Mutational analysis of a minibinder against a DUF1987 domain-containing protein

The target was a DUF1987 domain-containing protein from Bacteroidota, represented by this sequence: MDIIILKETYDTPKVVLDKDKGIFEISGRSYPEDTAEFYIPILGWITEYVENANENTKFVFKMDYFNSSSYKPFLDILLKLSKLSAAGGNVQVEWYYKEGDWNVKEAGEEFAEIVDLSFTYKTFE

The starting design was a helical minibinder of 87 residues: QTVESVIDDFRQAARYFNFDEFLRAFLEDVRDFRRNGLRDARGAERRFERAADDFGIPRDDPDYRLIAIIFRRNWDDLERALRREAR

The two are predicted to dock like this:
């Protein structure tokens, strides 16, 4: 399947989705002008991926910041991964937050309360 | 920050959720806080939950749980705005 590589911009995150290399990452800042337009191709990719997923999937969120409108696409990503996990896939979420950024850490913990996935929390500078 | 400003923040945060009637009913309650006797965020939270029940929104619906979390992040702002404007 095709890969997605999106460079980070001032208001949109870096995205790397590569099945063959096993890289699944969203990082940087997310407050796109049109949130639905930005995330639709990403959600479509993940929908296709979970139909023929790798044995192991490690999905990385490494956000400096994300706005309230980004919560819904993040939840939708995580729900698709949760379905893969429920079907027997090995799925792990790595949730990075800057040291002292309790808003981002708490958001990760709140997502983890909603979805049935294993979260690992890591700091970065 | 005013009650109307907090309502606008709530509406912006909820923009992509498919709960228009439930959210609109709740936000009208908050806008009409003087007539409805709404004085603090605890009362607003109870009205939010009651509105969800009235519209048949399951409490375990992931979208409901997420929008409830988003509103919770703004409860302090709502509390301050309600206290300032209610009296």
């Amino acid at each position: 399947m095709d890969i997605i590589i999106l460079k980070e911009t001032y208001d949109t995150p870096k995205v790397v989705l590569d099945k063959d290399k096993g890289i699944f990452e969203i990082s940087g800042r997310s407050y796109p002008e049109d949130t639905a337009e930005f995330y639709i191709p990403i959600l479509g990719w993940i929908t296709e991926y979970v139909e023929n997923a790798n044995e192991n999937t490690k999905f990385v969120f490494k956000m400096d910041y994300f706005n309230s409108s980004s919560y819904k696409p993040f939840l939708d990503i995580l729900l698709k991964l949760s379905k893969l996990s429920a079907a027997g896939g090995n799925v792990q979420v790595e949730w990075y937050y800057k040291e002292g950024d309790w808003n981002v850490k708490e958001a990760g913990e709140e997502f983890a309360e909603i979805v049935d996935l294993s979260f690992t929390y890591k700091t970065f500078e | 920050q005013t009650v109307e400003s907090v309502i606008d923040d709530f509406r912006q945060a909820a923009r992509y959720f498919n709960f228009d009637e439930f959210l609109r009913a709740f936000l009208e309650d908050v806008r009409d806080f003087r007539r409805n006797g709404l004085r603090d965020a605890r009362g607003a939270e109870r009205r939010f939950e009651r509105a969800a029940d009235d519209f048949g929104i399951p409490r375990d619906d992931p979208d409901y749980r997420l929008i409830a979390i988003i509103f919770r992040r703004n409860w302090d702002d709502l509390e301050r705005a309600l206290r300032r404007e209610a009296r």

All structures and binding outcomes described here were computational predictions, and none was measured experimentally.

The site on the target combined a hydrophobic patch, formed by Y71, L75, L79, F111 and I114, with more polar surroundings that included K72, N103, E110 and the stretches from P32 to A36 and Y65 to S69. The starting binder approached it with helices 1 and 4. On helix 1, A13 lay against target S68, Y16 against target T35, A36 and S69, and F17 against target K72. On helix 4, P62, L66, I69 and I70 covered the hydrophobic patch, while D63 and R73 formed salt bridges with target K72 and E110, respectively. Every mutation was made in the binder, and each candidate was compared with the parent sequence, meaning the best design up to that point.

The first candidate, F33->I/L66->M/D76->R, ranked better than the starting design and became the parent sequence. Only position 66, on helix 4, made steady contact, and methionine met the same target residues as leucine: Y71, L75, F111 and I114. Its flexible, unbranched chain may have fitted this patch more comfortably, but its effect could not be separated from those of I33 on helix 2 and R76 on helix 4.

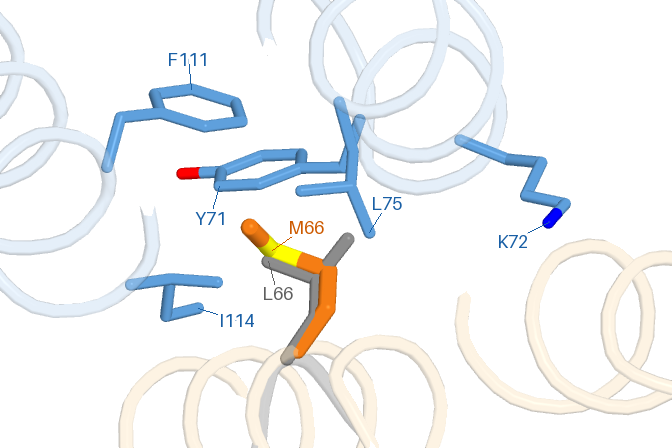
L66->M beside target Y71, L75, F111 and I114, with the old side chain in gray, the new one in orange and target residues in blue. Dashes in these pictures mark polar contacts in a single prediction; only those that persist from model to model count as bonds in the text.

With R73->H, predicted binding was reduced, and the parent sequence was kept. On helix 4, the arginine had hydrogen-bonded to target Y71 and the backbone of target N103, besides pairing with target E110. The histidine variant could not be placed reliably on the target. In this background, a shorter and mostly neutral side chain presumably could not replace those links.

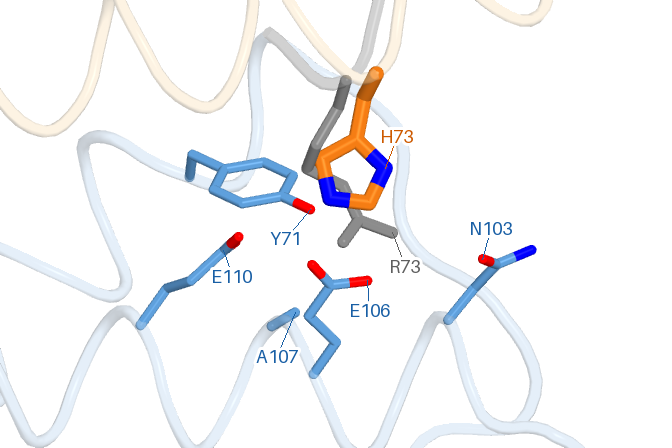
R73->H with target Y71, N103, E106, A107 and E110.

The candidate Y16->L came out ahead in the prediction and was carried forward. Tyrosine at this helix 1 position had rested against target T35, A36, S69 and K72, and leucine retained all but A36. The aromatic ring and hydroxyl thus appeared dispensable, and a compact aliphatic group may have sat more easily between the target's threonine and the hydrocarbon stem of its lysine.

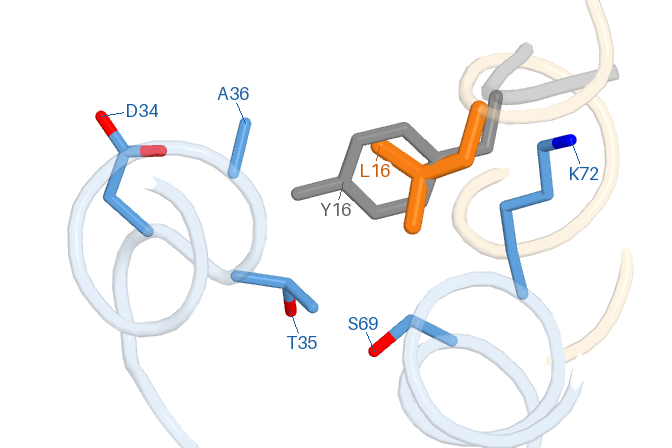
Y16->L with target T35, A36, S69 and K72.

Predicted binding was improved by N74->A, which joined the parent sequence. The asparagine, on helix 4, had formed a hydrogen bond with target S68, whereas alanine made no lasting contact. The contacts alone did not explain the gain. Alanine favors helices more than asparagine does, and it may also have left more room near the target.

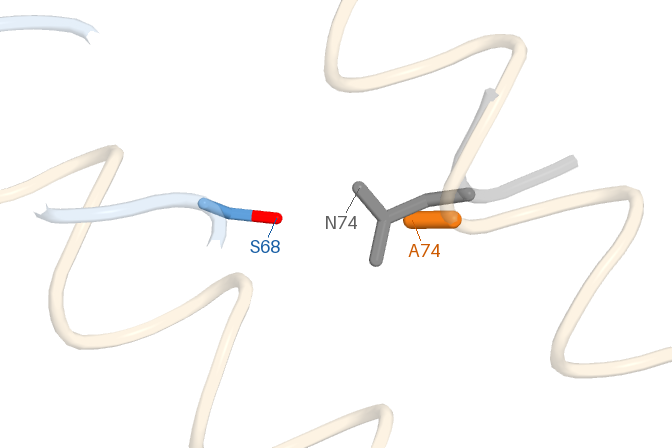
N74->A beside target S68.

The pair L16->M/M66->R ranked far worse and was discarded. In the parent sequence, L16 touched target T35, S69 and K72, and M66 occupied the hydrophobic patch; the variant had no dependable binding arrangement. Burying a charged arginine among target Y71, L75, F111 and I114 was the likelier cause, although the mutation at position 16 may have contributed.

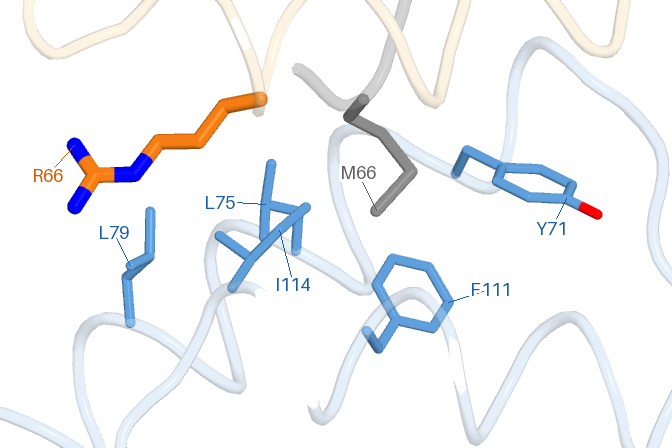
M66->R with target Y71, L75, L79, F111 and I114.

After A41->V, predicted binding was essentially unchanged, and the mutation was not retained. Neither residue at this helix 3 position engaged the target. A salt bridge that binder R76 had by then formed with target E106 disappeared, which suggested that this pairing contributed little.

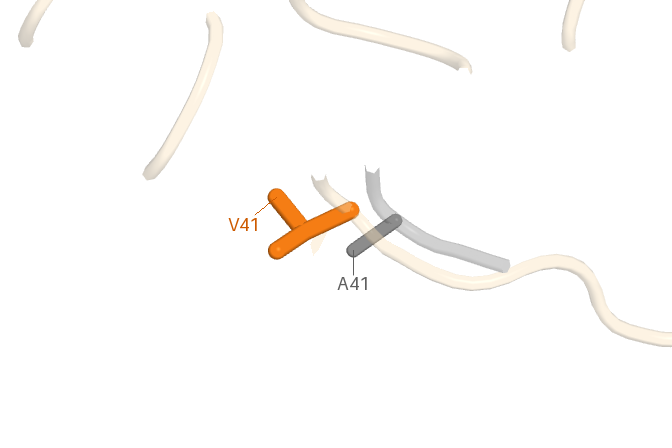
A41->V, with no target residue near enough to be drawn.

The candidate P62->R/I70->S was inferior by the score and was set aside. On helix 4, R62 kept the proline's contact with target L79 and also reached target I114, while S70 lay against target S68 instead of Y71. Binder D9 and Q12 gained hydrogen bonds, but binder D63 lost its salt bridge to target K72, and binder R65 its bond to the backbone of target E113. The binder seemed to have shifted, and losing a nonpolar partner for target Y71 was one plausible cost.

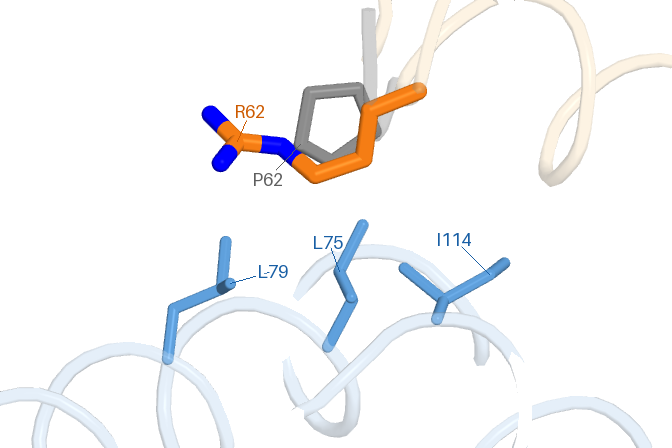
P62->R with target L75, L79 and I114.

The modelled interaction got weaker with Q1->R/V6->L/L38->S, so the parent sequence stood. None of the original residues had held a steady contact, and among the replacements only the terminal R1 grazed the target, at Y65. The interface offered little explanation, and changes within the binder, on helix 1 or in the loop at position 38, remained possible causes.

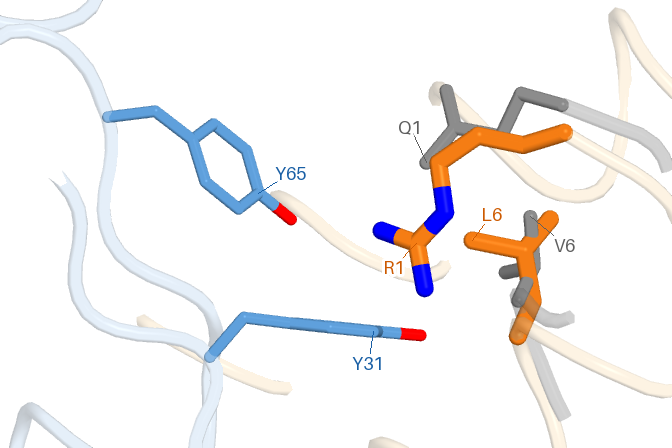
Q1->R and V6->L with target Y31 and Y65.

The mutation A14->L ranked about level with the parent sequence and was not adopted. Although it lay on helix 1, neither alanine nor leucine made persistent contact with the target, and the extra bulk was apparently tolerated without benefit.

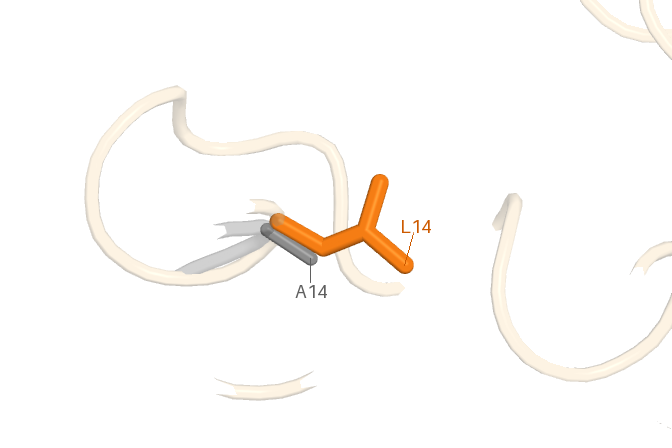
A14->L, with no target residue within drawing distance.

The combination P62->I/I70->A/R73->H was superior by the score and became the parent sequence. Along helix 4, position 62 moved from target L79 to L75, and A70 preserved the contact with target Y71. H73 gave up the arginine's links to target N103, E106, A107 and E110. It still hydrogen-bonded to target Y71, and now also lay against target N67 and Y71 and bonded to the backbone of target F66. Elsewhere, binder D9 gained hydrogen bonds to target N67 and S68, and binder Q1 to target Y65, while binder A13 and L16 drew away from target S68 and S69.

Because R73->H alone had ranked worse, its effect seemed to depend on the surrounding sequence. The alanines at binder positions 70 and 74 may have let the helix approach closely enough for histidine to reach its partners, but no candidate isolated this effect.

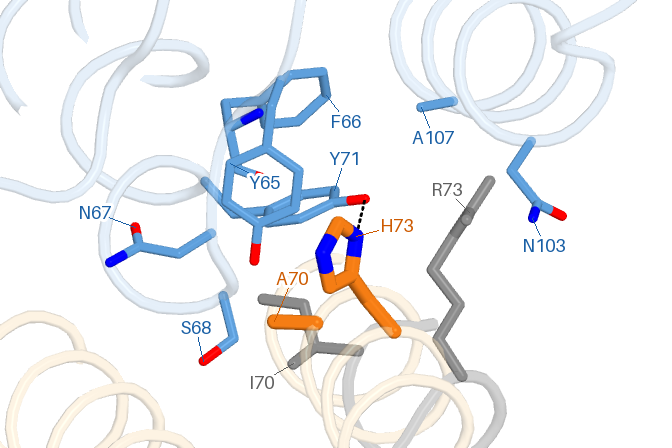
R73->H and I70->A with target F66, N67, S68, Y71 and N103.

With L16->I/R72->I/A74->I, predicted binding was greatly reduced, and the candidate was dropped. Previously, L16 had contacted target T35, A36 and K72, binder R72 had paired with target E110, and A74 had just brushed target S68. No reliable complex emerged for the variant. Loss of the salt bridge and crowding by branched side chains at positions 16 and 74 were all plausible contributors.

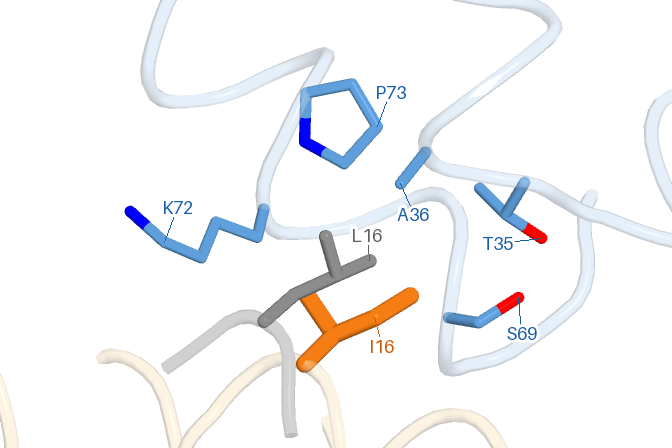
L16->I with target T35, A36, S69, K72 and P73.

The candidate A13->V/A70->K/D77->Y came out far behind in the prediction and was not kept. In the parent sequence, A13 lightly touched target S68 and S69, A70 faced target Y71, and D77 on helix 4 hydrogen-bonded to target Y65. The variant's placement was uncertain. Every replacement was larger, so steric interference was a reasonable inference, particularly for a long, charged lysine where a methyl group had met the target.

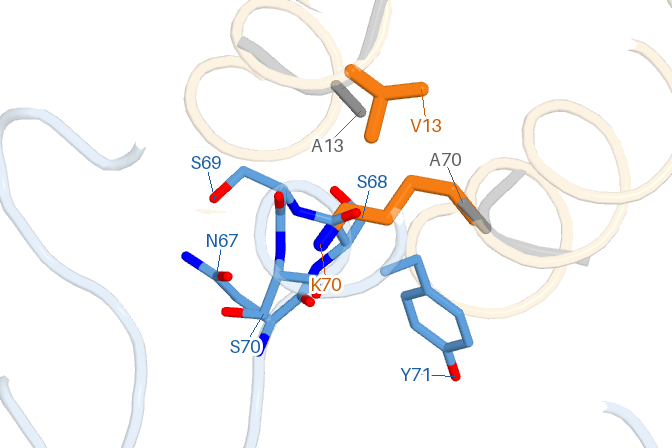
A70->K and A13->V, superimposed on the parent sequence's pose, with target N67, S68, S69 and Y71.

For D9->L/R65->A/R80->A, the modelled interaction got much weaker, and the parent sequence was retained. D9 on helix 1 had hydrogen-bonded to target N67, while on helix 4 R65 had leaned on target I114 and R80 had skimmed target N103. The variant did not settle into a trustworthy orientation. Leucine cannot supply a side-chain hydrogen bond and alanine lacks the reach of arginine, so either kind of loss might have mattered.

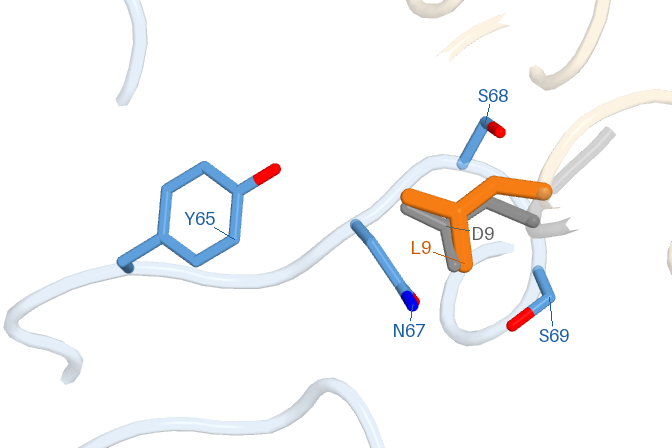
D9->L with target Y65, N67, S68 and S69.

The pair E45->V/I67->A ranked better and was carried forward. Neither position 45 on helix 3 nor position 67 on helix 4 had a stable target contact before or after, and binder Q1 lost its hydrogen bond to target Y65. The contacts therefore did not account for the improvement, which may have arisen in the packing of the binder's own helices.

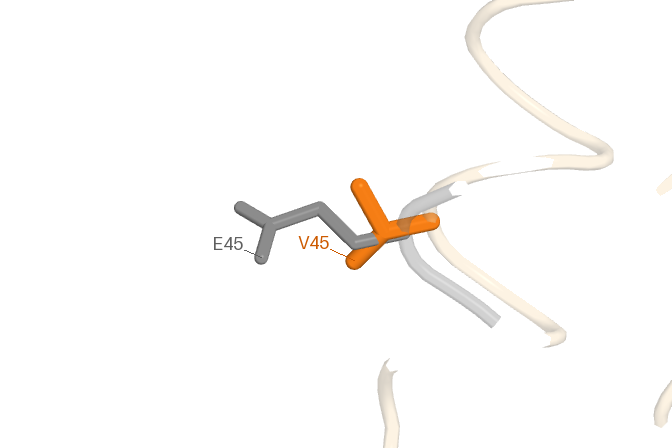
E45->V, with no target residue close enough to appear.

Taken alone, Q1->R came out behind in the prediction and was rejected. Glutamine had made marginal contact with target Y65, and arginine made equally marginal contact with target Y31. This candidate isolated the mutation as unfavorable, though such faint contacts did not reveal why.

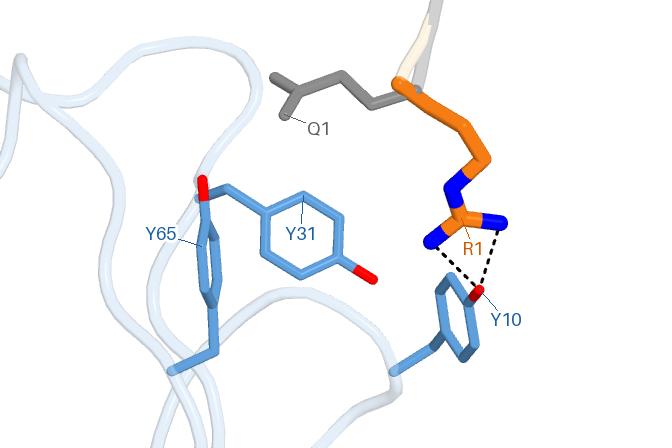
Q1->R with target Y10, Y31 and Y65.

The candidate F10->M/A41->V/R76->Q was far inferior by the score and was discarded. The backbone hydrogen bond from F10 on helix 1 to target S68 was lost, as was the contact of R76 with target N103, while position 41 stayed off the interface. Binder H73 also parted from target F66, N67 and S68, and new contacts with target Y65 and S69 evidently did not compensate. Since A41->V had been neutral earlier, the other two mutations were the likelier causes. The phenylalanine ring may have helped position helix 1 from within the binder.

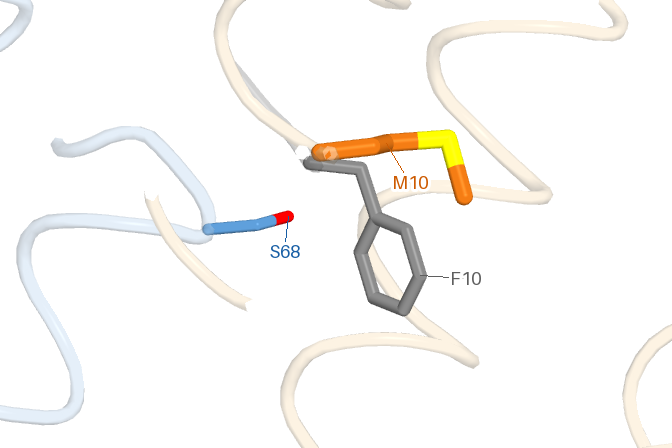
F10->M beside target S68.

Predicted binding was sharply reduced by Q12->E, which was not retained. On helix 1, glutamine had hydrogen-bonded to target T35 and to the backbones of target E33 and T35. Glutamate kept the bonds to T35 but lost that to E33, and brought a negative charge close to target D34. Binder H73 also lost its contacts with target F66 and N67. Charge repulsion and removal of the amide's hydrogen-bond donor probably made glutamate a poor match for this acidic loop.

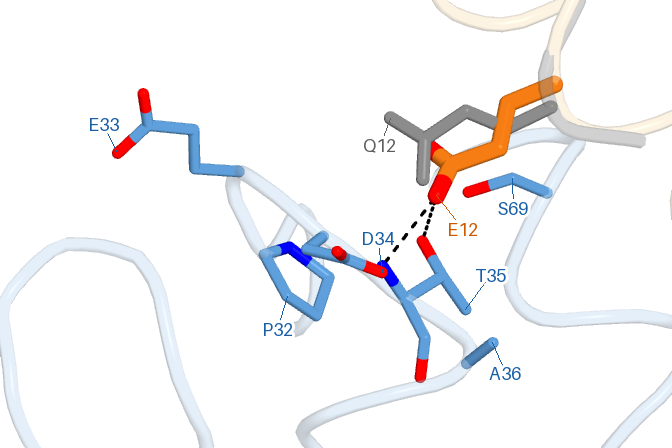
Q12->E with target E33, D34, T35 and S69.

The best design overall carried Y16->L/F33->I/E45->V/P62->I/L66->M/I67->A/I70->A/R73->H/N74->A/D76->R. It ranked far better than the start, and its interface was predicted with confidence. Its sequence was: QTVESVIDDFRQAARLFNFDEFLRAFLEDVRDIRRNGLRDARGAVRRFERAADDFGIPRDDIDYRMAAIAFRHAWRDLERALRREAR

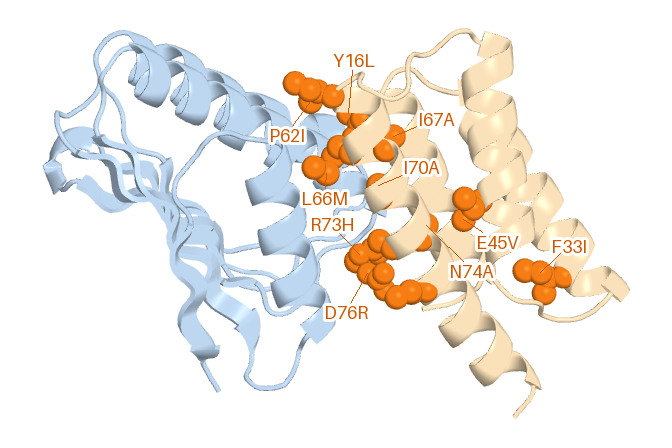
The whole final complex, with the target in pale blue, the binder in pale orange and side chains that differ from the start as orange spheres.

Against this target, the predictions favored a nonpolar face on helix 4, with M66 on target Y71, L75, F111 and I114, supported by I62, I69 and a small A70. Alanine was preferred to asparagine at binder position 74. Histidine at 73 linked target Y71 to the backbone of target F66, but was favored only in combination with other mutations. Around this face, binder D63 and R72 supplied opposite charges for target K72 and E110, D77 hydrogen-bonded to target Y65, and R65 and R76 rested on target I114 and N103.

On helix 1, the favored arrangement placed L16 and F17 against target K72 and used hydrogen bonds elsewhere: D9 to target N67, the F10 backbone to target S68, and the neutral amide of Q12 to target E33 and T35. The predictions argued most directly against glutamate at binder position 12 and arginine at position 1. Less certainly, because those mutations came in groups, they also disfavored charge at 66, polar or charged residues at 70, added bulk at 13, 74 and 77, and the loss of binder D9, F10 or R72.